Researcher: The target is a polymerase beta nucleotidyltransferase domain-containing protein from bacteria, and the binder is a nanobody. Both chains are numbered sequentially as shown.
Target: MGLEIIREVYKKKAEEGERLRLKTIEDTFEAIQRLREEVPFQEAYLFGSVTETYQFGTSSDIDIAFKGLDRDRLFFAVSFLSRYLERDVNVVHIEGIDFKDKILKEGMRWKKE
Starting binder: QVQLVESGGGLVQAGGSLRLSCTASGYIPSIYIMAWYRQAPGKERELVAAITKNGVTHYADSVKGRFTISRDNTKNTVSLQMDSLKPEDTAVYYCNAYTRRRPGGDDEDFWGQGTQVTVSS

The two are predicted to dock like this:
Amino acid sequence: MGLEIIREVYKKKAEEGERLRLKTIEDTFEAIQRLREEVPFQEAYLFGSVTETYQFGTSSDIDIAFKGLDRDRLFFAVSFLSRYLERDVNVVHIEGIDFKDKILKEGMRWKKE
Amino acid sequence: QVQLVESGGGLVQAGGSLRLSCTASGYIPSIYIMAWYRQAPGKERELVAAITKNGVTHYADSVKGRFTISRDNTKNTVSLQMDSLKPEDTAVYYCNAYTRRRPGGDDEDFWGQGTQVTVSS
């Protein structure tokens, strides 16, 4: 098996990973839209590996930051999103994190439909 | 069900530009991702660029900075502006749509017939 075949396999794997990342972004936005029908919040942002080219894979968690999500509804939100996405979801309140500015600058903002 | 019609291919000299367009028609479920793939003779089909319905993009490293993908969700049209073309960009370019089947169903890929792009030295 030559080096060119090996390079093509890695390239194909990277393309498949990017398709998975893009699909996961869209599924996550849809899951957040469905969550909004059950639970109020003001804003939501995707961050972490799902937003970074070539950094997302089949074992990656999905990181979501909310503004205005009631703390009493946090476990409902995590459970709802994890079931919809069939993947581990980490949820943070944007107001309570030290890296708020990075998420606001580099995150992908959910847009209400 | 979904039919994809590409246009805009042709022959162009190196350094030139082309704009590809693709329109989805027929029964159109929600289209998550529209993309352009290409296949040169003797090579596997490769992803060139993709765009989601929310405007998130991806570009292959070989085309980054030279190609621009854009999407009009109201017309279900995706375009690929190809600038600074090189002979290595010569290929058949295929439009791809990734859709959610009806509620409760699996997702599906749809492919266009392809349009030839030839970049001469």
The structures here are predicted and every verdict on binding is inferred from them; nothing has been measured. The first change is K53N, in CDR2. Is the interaction with the target likely to be reinforced by it?

Modeller: In the starting design, the binder's K53 makes only slight contact with the target's E26. No, the interaction is likely undermined, and the predicted loss is large. The starting design remains the incumbent. With N53 the model no longer settles on a reliable placement, so there are no new contacts to read. Asparagine gives up lysine's positive charge near an acidic residue, which may contribute, but so slight a contact doesn't explain so large a drop.

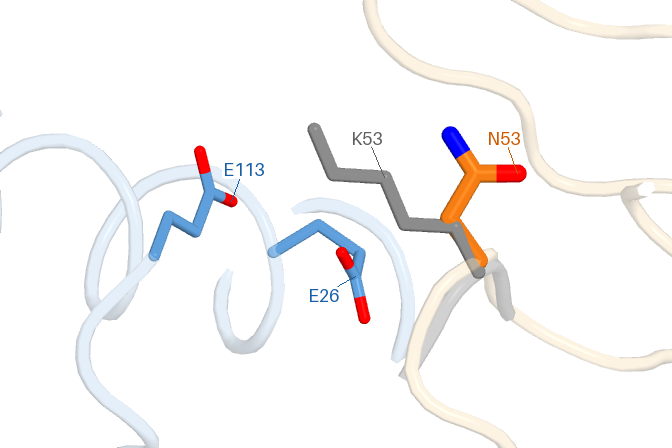
K53N on the binder, laid onto the earlier design's pose near target residues E26 and E113, with the old side chain gray, the new one orange and the target blue. In every panel, a dashed line is a polar contact in that particular model; the description keeps to bonds found in a majority of the models.

Researcher: I'm deciding whether to order the A50L variant. Does it bind the target better or worse than the incumbent?

Modeller: A50 sits in CDR2, where its small side chain just grazes the target's L22. Worse; predicted binding drops a long way, and the incumbent stays. Again the model finds no placement it trusts. Leucine is much bulkier than alanine, so the likely problem is a lack of room beside L22, though that is an inference.

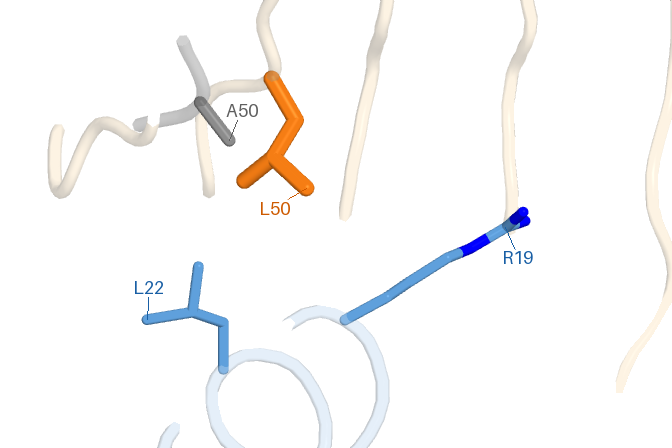
A50L on the binder, with target residues R19 and L22.

Researcher: Next is H58F, also in CDR2. Is this variant worse at binding than the incumbent?

Modeller: H58 hydrogen-bonds to the target's E18 and rests against E18 and Y54. No, it's predicted to be better, and H58F becomes the incumbent. F58 gives up the hydrogen bond but keeps its contact with E18 and Y54 and adds T53. The likely reason is that a larger, less polar aromatic ring gains more from this surface than the lost hydrogen bond was worth.

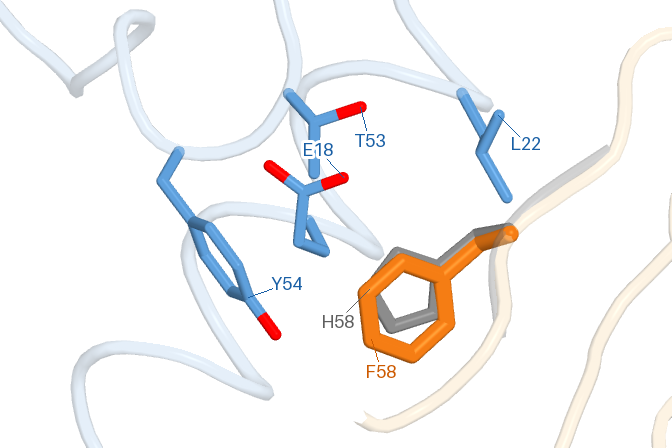
H58F on the binder, with target residues E18, L22, T53 and Y54.

Researcher: On top of H58F, the next round tries T52L. Is it an upgrade over the incumbent for binding?

Modeller: T52, in CDR2, lies against the target's L22 and E26 and hydrogen-bonds to E26. No, it's a downgrade, and a large one by prediction. H58F is still the incumbent. The complex with L52 has no dependable predicted pose. Leucine's side chain can't hydrogen-bond, so losing the link to E26 is a plausible cause. Its greasy side chain might have suited L22, but any such gain doesn't rescue the design.

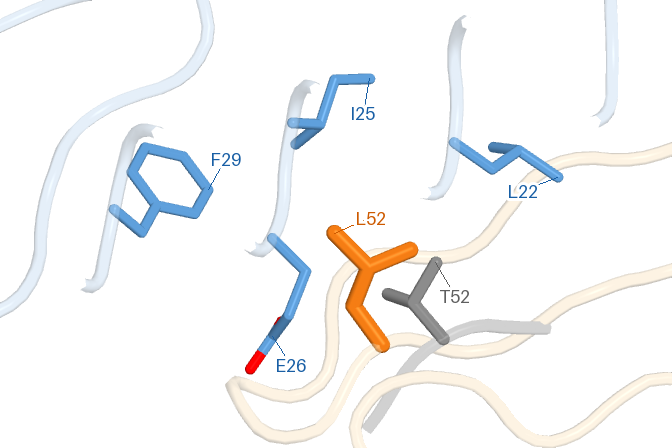
T52L on the binder, with target residues L22, I25, E26 and F29.

Researcher: N54F is two positions along the same loop. Should it be considered a downgrade from the incumbent?

Modeller: N54 hydrogen-bonds to the target's E26 and sits against E26 and F29. Yes, a downgrade: binding is predicted to be worse, though the fall is smaller than for T52L. The incumbent is unchanged. F54 still touches E26 and F29, and its backbone now hydrogen-bonds to E26. What's gone is the polar side chain beside that acidic residue, and the extra aromatic surface apparently doesn't make up for it.

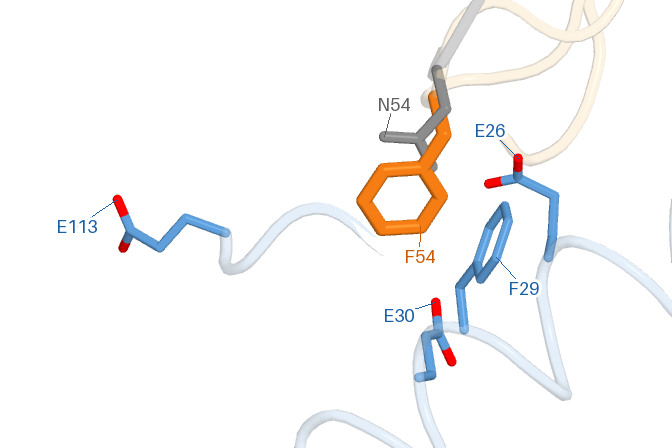
N54F on the binder, with target residues E26, F29, E30 and E113.

Researcher: Now CDR3, with R100H. Does this change weaken or strengthen the binder's grip on the target?

Modeller: In the incumbent, R100 forms salt bridges with the target's D27 and E30 and also lies against E30. The change weakens the predicted grip, severely, so H58F stays on as the incumbent. With H100 the model can't place the binder with any confidence. Histidine is shorter than arginine and mostly uncharged at neutral pH, so it probably can't replace those salt bridges.

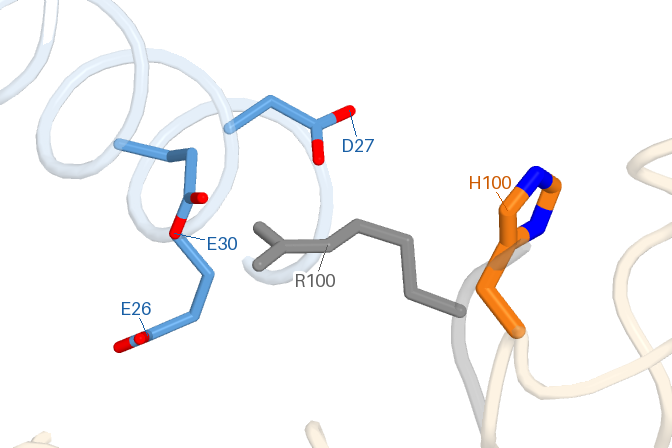
R100H on the binder, laid onto the earlier design's pose, with target residues E26, D27 and E30.

Researcher: P103W is further along CDR3. Is the interaction likely to be reinforced by it?

Modeller: P103 has no lasting contact with the target. The interaction is likely left as is: the prediction is about level, and the incumbent isn't replaced. W103 makes no lasting contact either. A side chain that doesn't reach the target has little direct influence on binding, even when it becomes a large aromatic one.

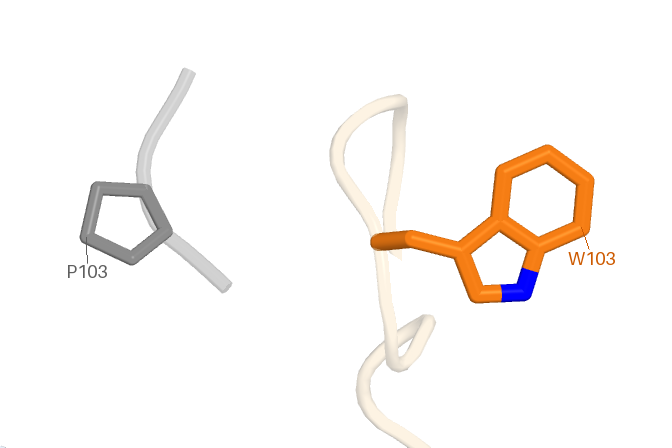
P103W on the binder, with the old binder laid onto the new pose and no target residue close enough to be drawn.

Researcher: Back to position 100, this time with R100W. If I order it, does it bind better or worse than the incumbent?

Modeller: The starting point is the same arginine, with its salt bridges to the target's D27 and E30. Worse; predicted binding falls sharply, and the incumbent holds. As with histidine, no trustworthy pose emerges. Tryptophan is large but uncharged, so size doesn't seem to substitute for positive charge next to these acidic residues.

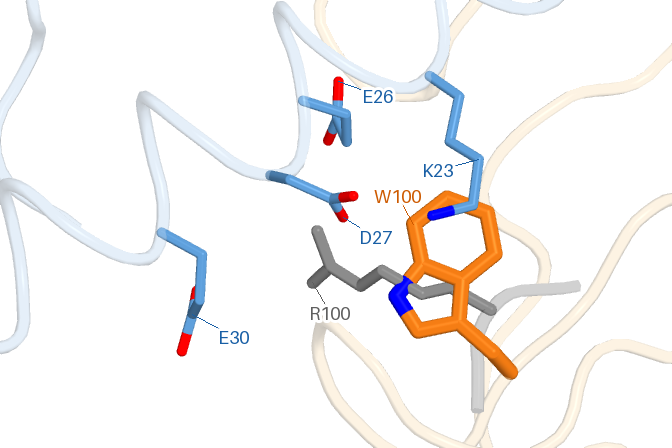
R100W on the binder, with target residues K23, E26, D27 and E30.

Researcher: The next round moves to CDR1, with Y32L. Is that variant worse at binding than the incumbent?

Modeller: In the starting design Y32 hydrogen-bonds to the target's E30, but in the incumbent it only brushes E26. No, it's predicted to be better, so the incumbent now carries H58F and Y32L. L32 makes light contact with E26 and D27. That is a small difference, and leucine has no special affinity for acidic residues, so the contacts don't really explain the gain.

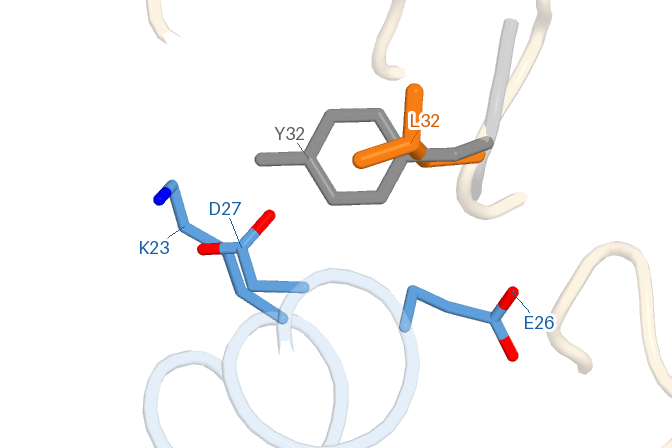
Y32L on the binder, with target residues K23, E26 and D27.

Researcher: T99V is in CDR3, right beside R100. Is it an upgrade over the incumbent?

Modeller: T99 has no steady contact with the target. Yes, it's an upgrade by prediction, and T99V joins H58F and Y32L in the incumbent. V99 doesn't touch the target steadily either, and the binder's D107 even loses a salt bridge with the target's K23. The listed contacts therefore leave this gain unexplained. An indirect effect on the loop is possible, but nothing here shows it.

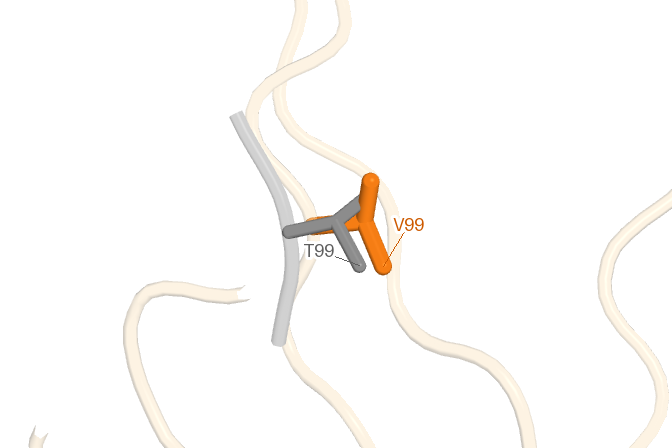
T99V on the binder, with no target residue close enough to be drawn.

Researcher: D109S is also in CDR3. Should we call it a downgrade from the incumbent?

Modeller: D109 forms a salt bridge with the target's R19. Yes, a downgrade, with a large predicted loss, and the incumbent is kept. S109 has no steady contact with the target. Serine is polar but uncharged, so the likely cause is the loss of the negative charge that pairs with R19.

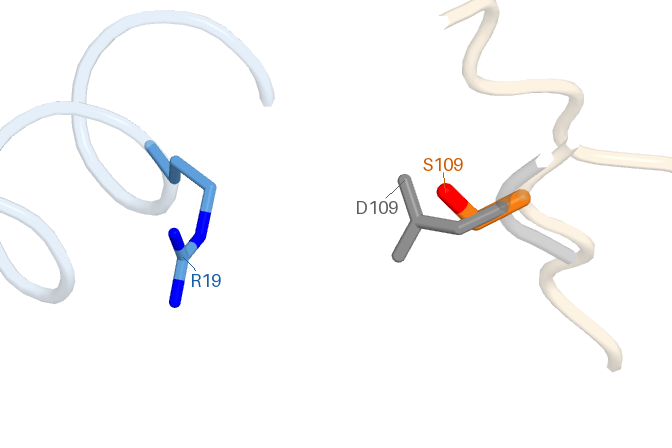
D109S on the binder, with target residue R19.

Researcher: N96W puts a large residue near the same arginine. Does it weaken or strengthen the grip?

Modeller: N96, in CDR3, has only marginal contact with the target's R19. Neither; the predicted grip is essentially unchanged, and the incumbent stays. W96 lies firmly against R19, but D109 loses its salt bridge with that residue. The new contact may offset the lost one.

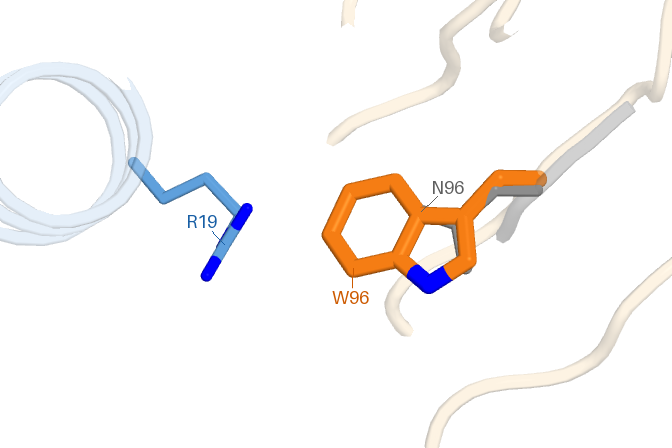
N96W on the binder, with target residue R19.

Researcher: Position 50 comes up again, with A50G. Is the interaction likely to be reinforced?

Modeller: A50 still makes its light contact with the target's L22. No, it's likely undermined: binding is predicted to be worse, though not as drastically as with A50L. The incumbent doesn't change. G50 loses the contact, and the binder's V56 also comes away from L22. Glycine has no side chain to offer, so this spot seems to need a small one rather than none.

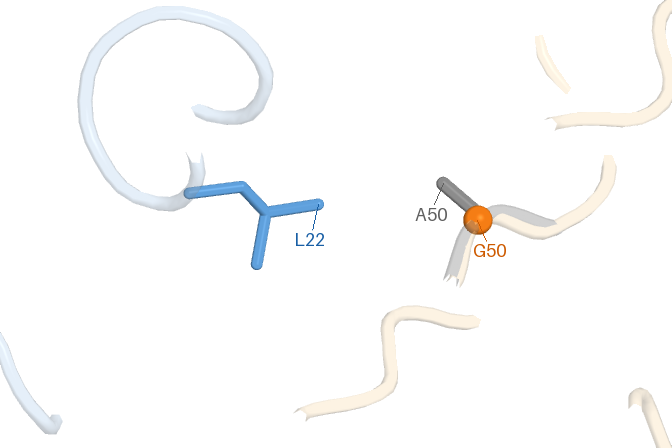
A50G on the binder, with target residue L22.

Researcher: And D109G, if I were to order it: better or worse than the incumbent?

Modeller: The residue at stake is again D109, with its salt bridge to the target's R19. Worse; a large drop is predicted, and the incumbent remains. G109 has no steady contact, while D107 gains a salt bridge with the target's K23. That new charge pair apparently can't stand in for the lost one, which fits the result with serine.

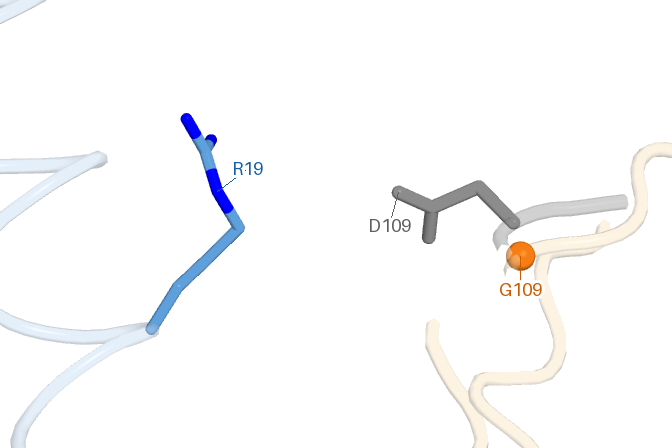
D109G on the binder, with target residue R19.

Researcher: Y98L is in CDR3 too. Is it worse at binding than the incumbent?

Modeller: Y98 lies against the target's K23. No, they're comparable by prediction, and the incumbent is retained. L98 keeps the contact with K23, and D107 picks up a salt bridge with that lysine. Leucine probably covers K23 about as well as tyrosine does, so the ring seems dispensable.

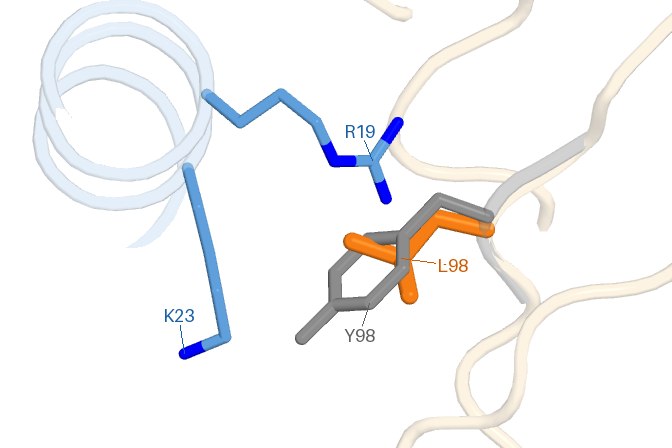
Y98L on the binder, with target residues R19 and K23.

Researcher: N96Q revisits position 96. Is it an upgrade over the incumbent?

Modeller: N96 makes the same marginal contact with the target's R19 as before. No, it's a sideways move in the predictions, and the incumbent stands. Q96 touches R19 just as lightly. Glutamine is only slightly longer and has the same kind of polar group, so little changes.

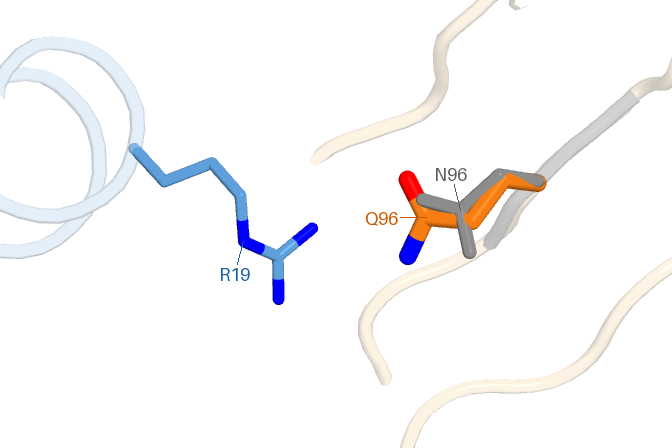
N96Q on the binder, with target residue R19.

Researcher: Which design is the overall best, then?

Modeller: The one carrying H58F, Y32L and T99V, which is predicted to bind far better than the starting design.
Final binder: QVQLVESGGGLVQAGGSLRLSCTASGYIPSILIMAWYRQAPGKERELVAAITKNGVTFYADSVKGRFTISRDNTKNTVSLQMDSLKPEDTAVYYCNAYVRRRPGGDDEDFWGQGTQVTVSS

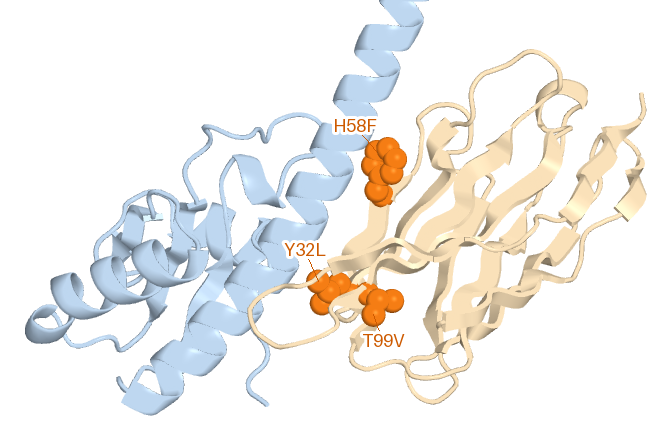
The whole final complex, with the target pale blue, the binder pale orange and the changed side chains as orange spheres.

Researcher: So what does this target want from a binder?

Modeller: The predictions favor charges that match its own. On the binder, keep R100 facing the target's D27, since neither histidine nor tryptophan replaces it, and keep D109 for R19, since serine and glycine both fail. In CDR2, keep T52 and N54, whose hydrogen bonds to E26 are lost or altered in the poorer variants. Keep A50 small, but not glycine. Keep K53 as well, though its contacts don't say why asparagine does so badly.

Position 58 favors phenylalanine against E18, T53 and Y54. Leucine at 32 and valine at 99 also help, for reasons the contacts leave open. Positions 96, 98 and 103 tolerate the changes tried. I33, E46, L47 and V56 also line the predicted interface, with E46 paired to the target's K11, but no round changes them, so their importance is untested.

Above all, avoid trading a charged or hydrogen-bonding side chain for bulk where the target is acidic.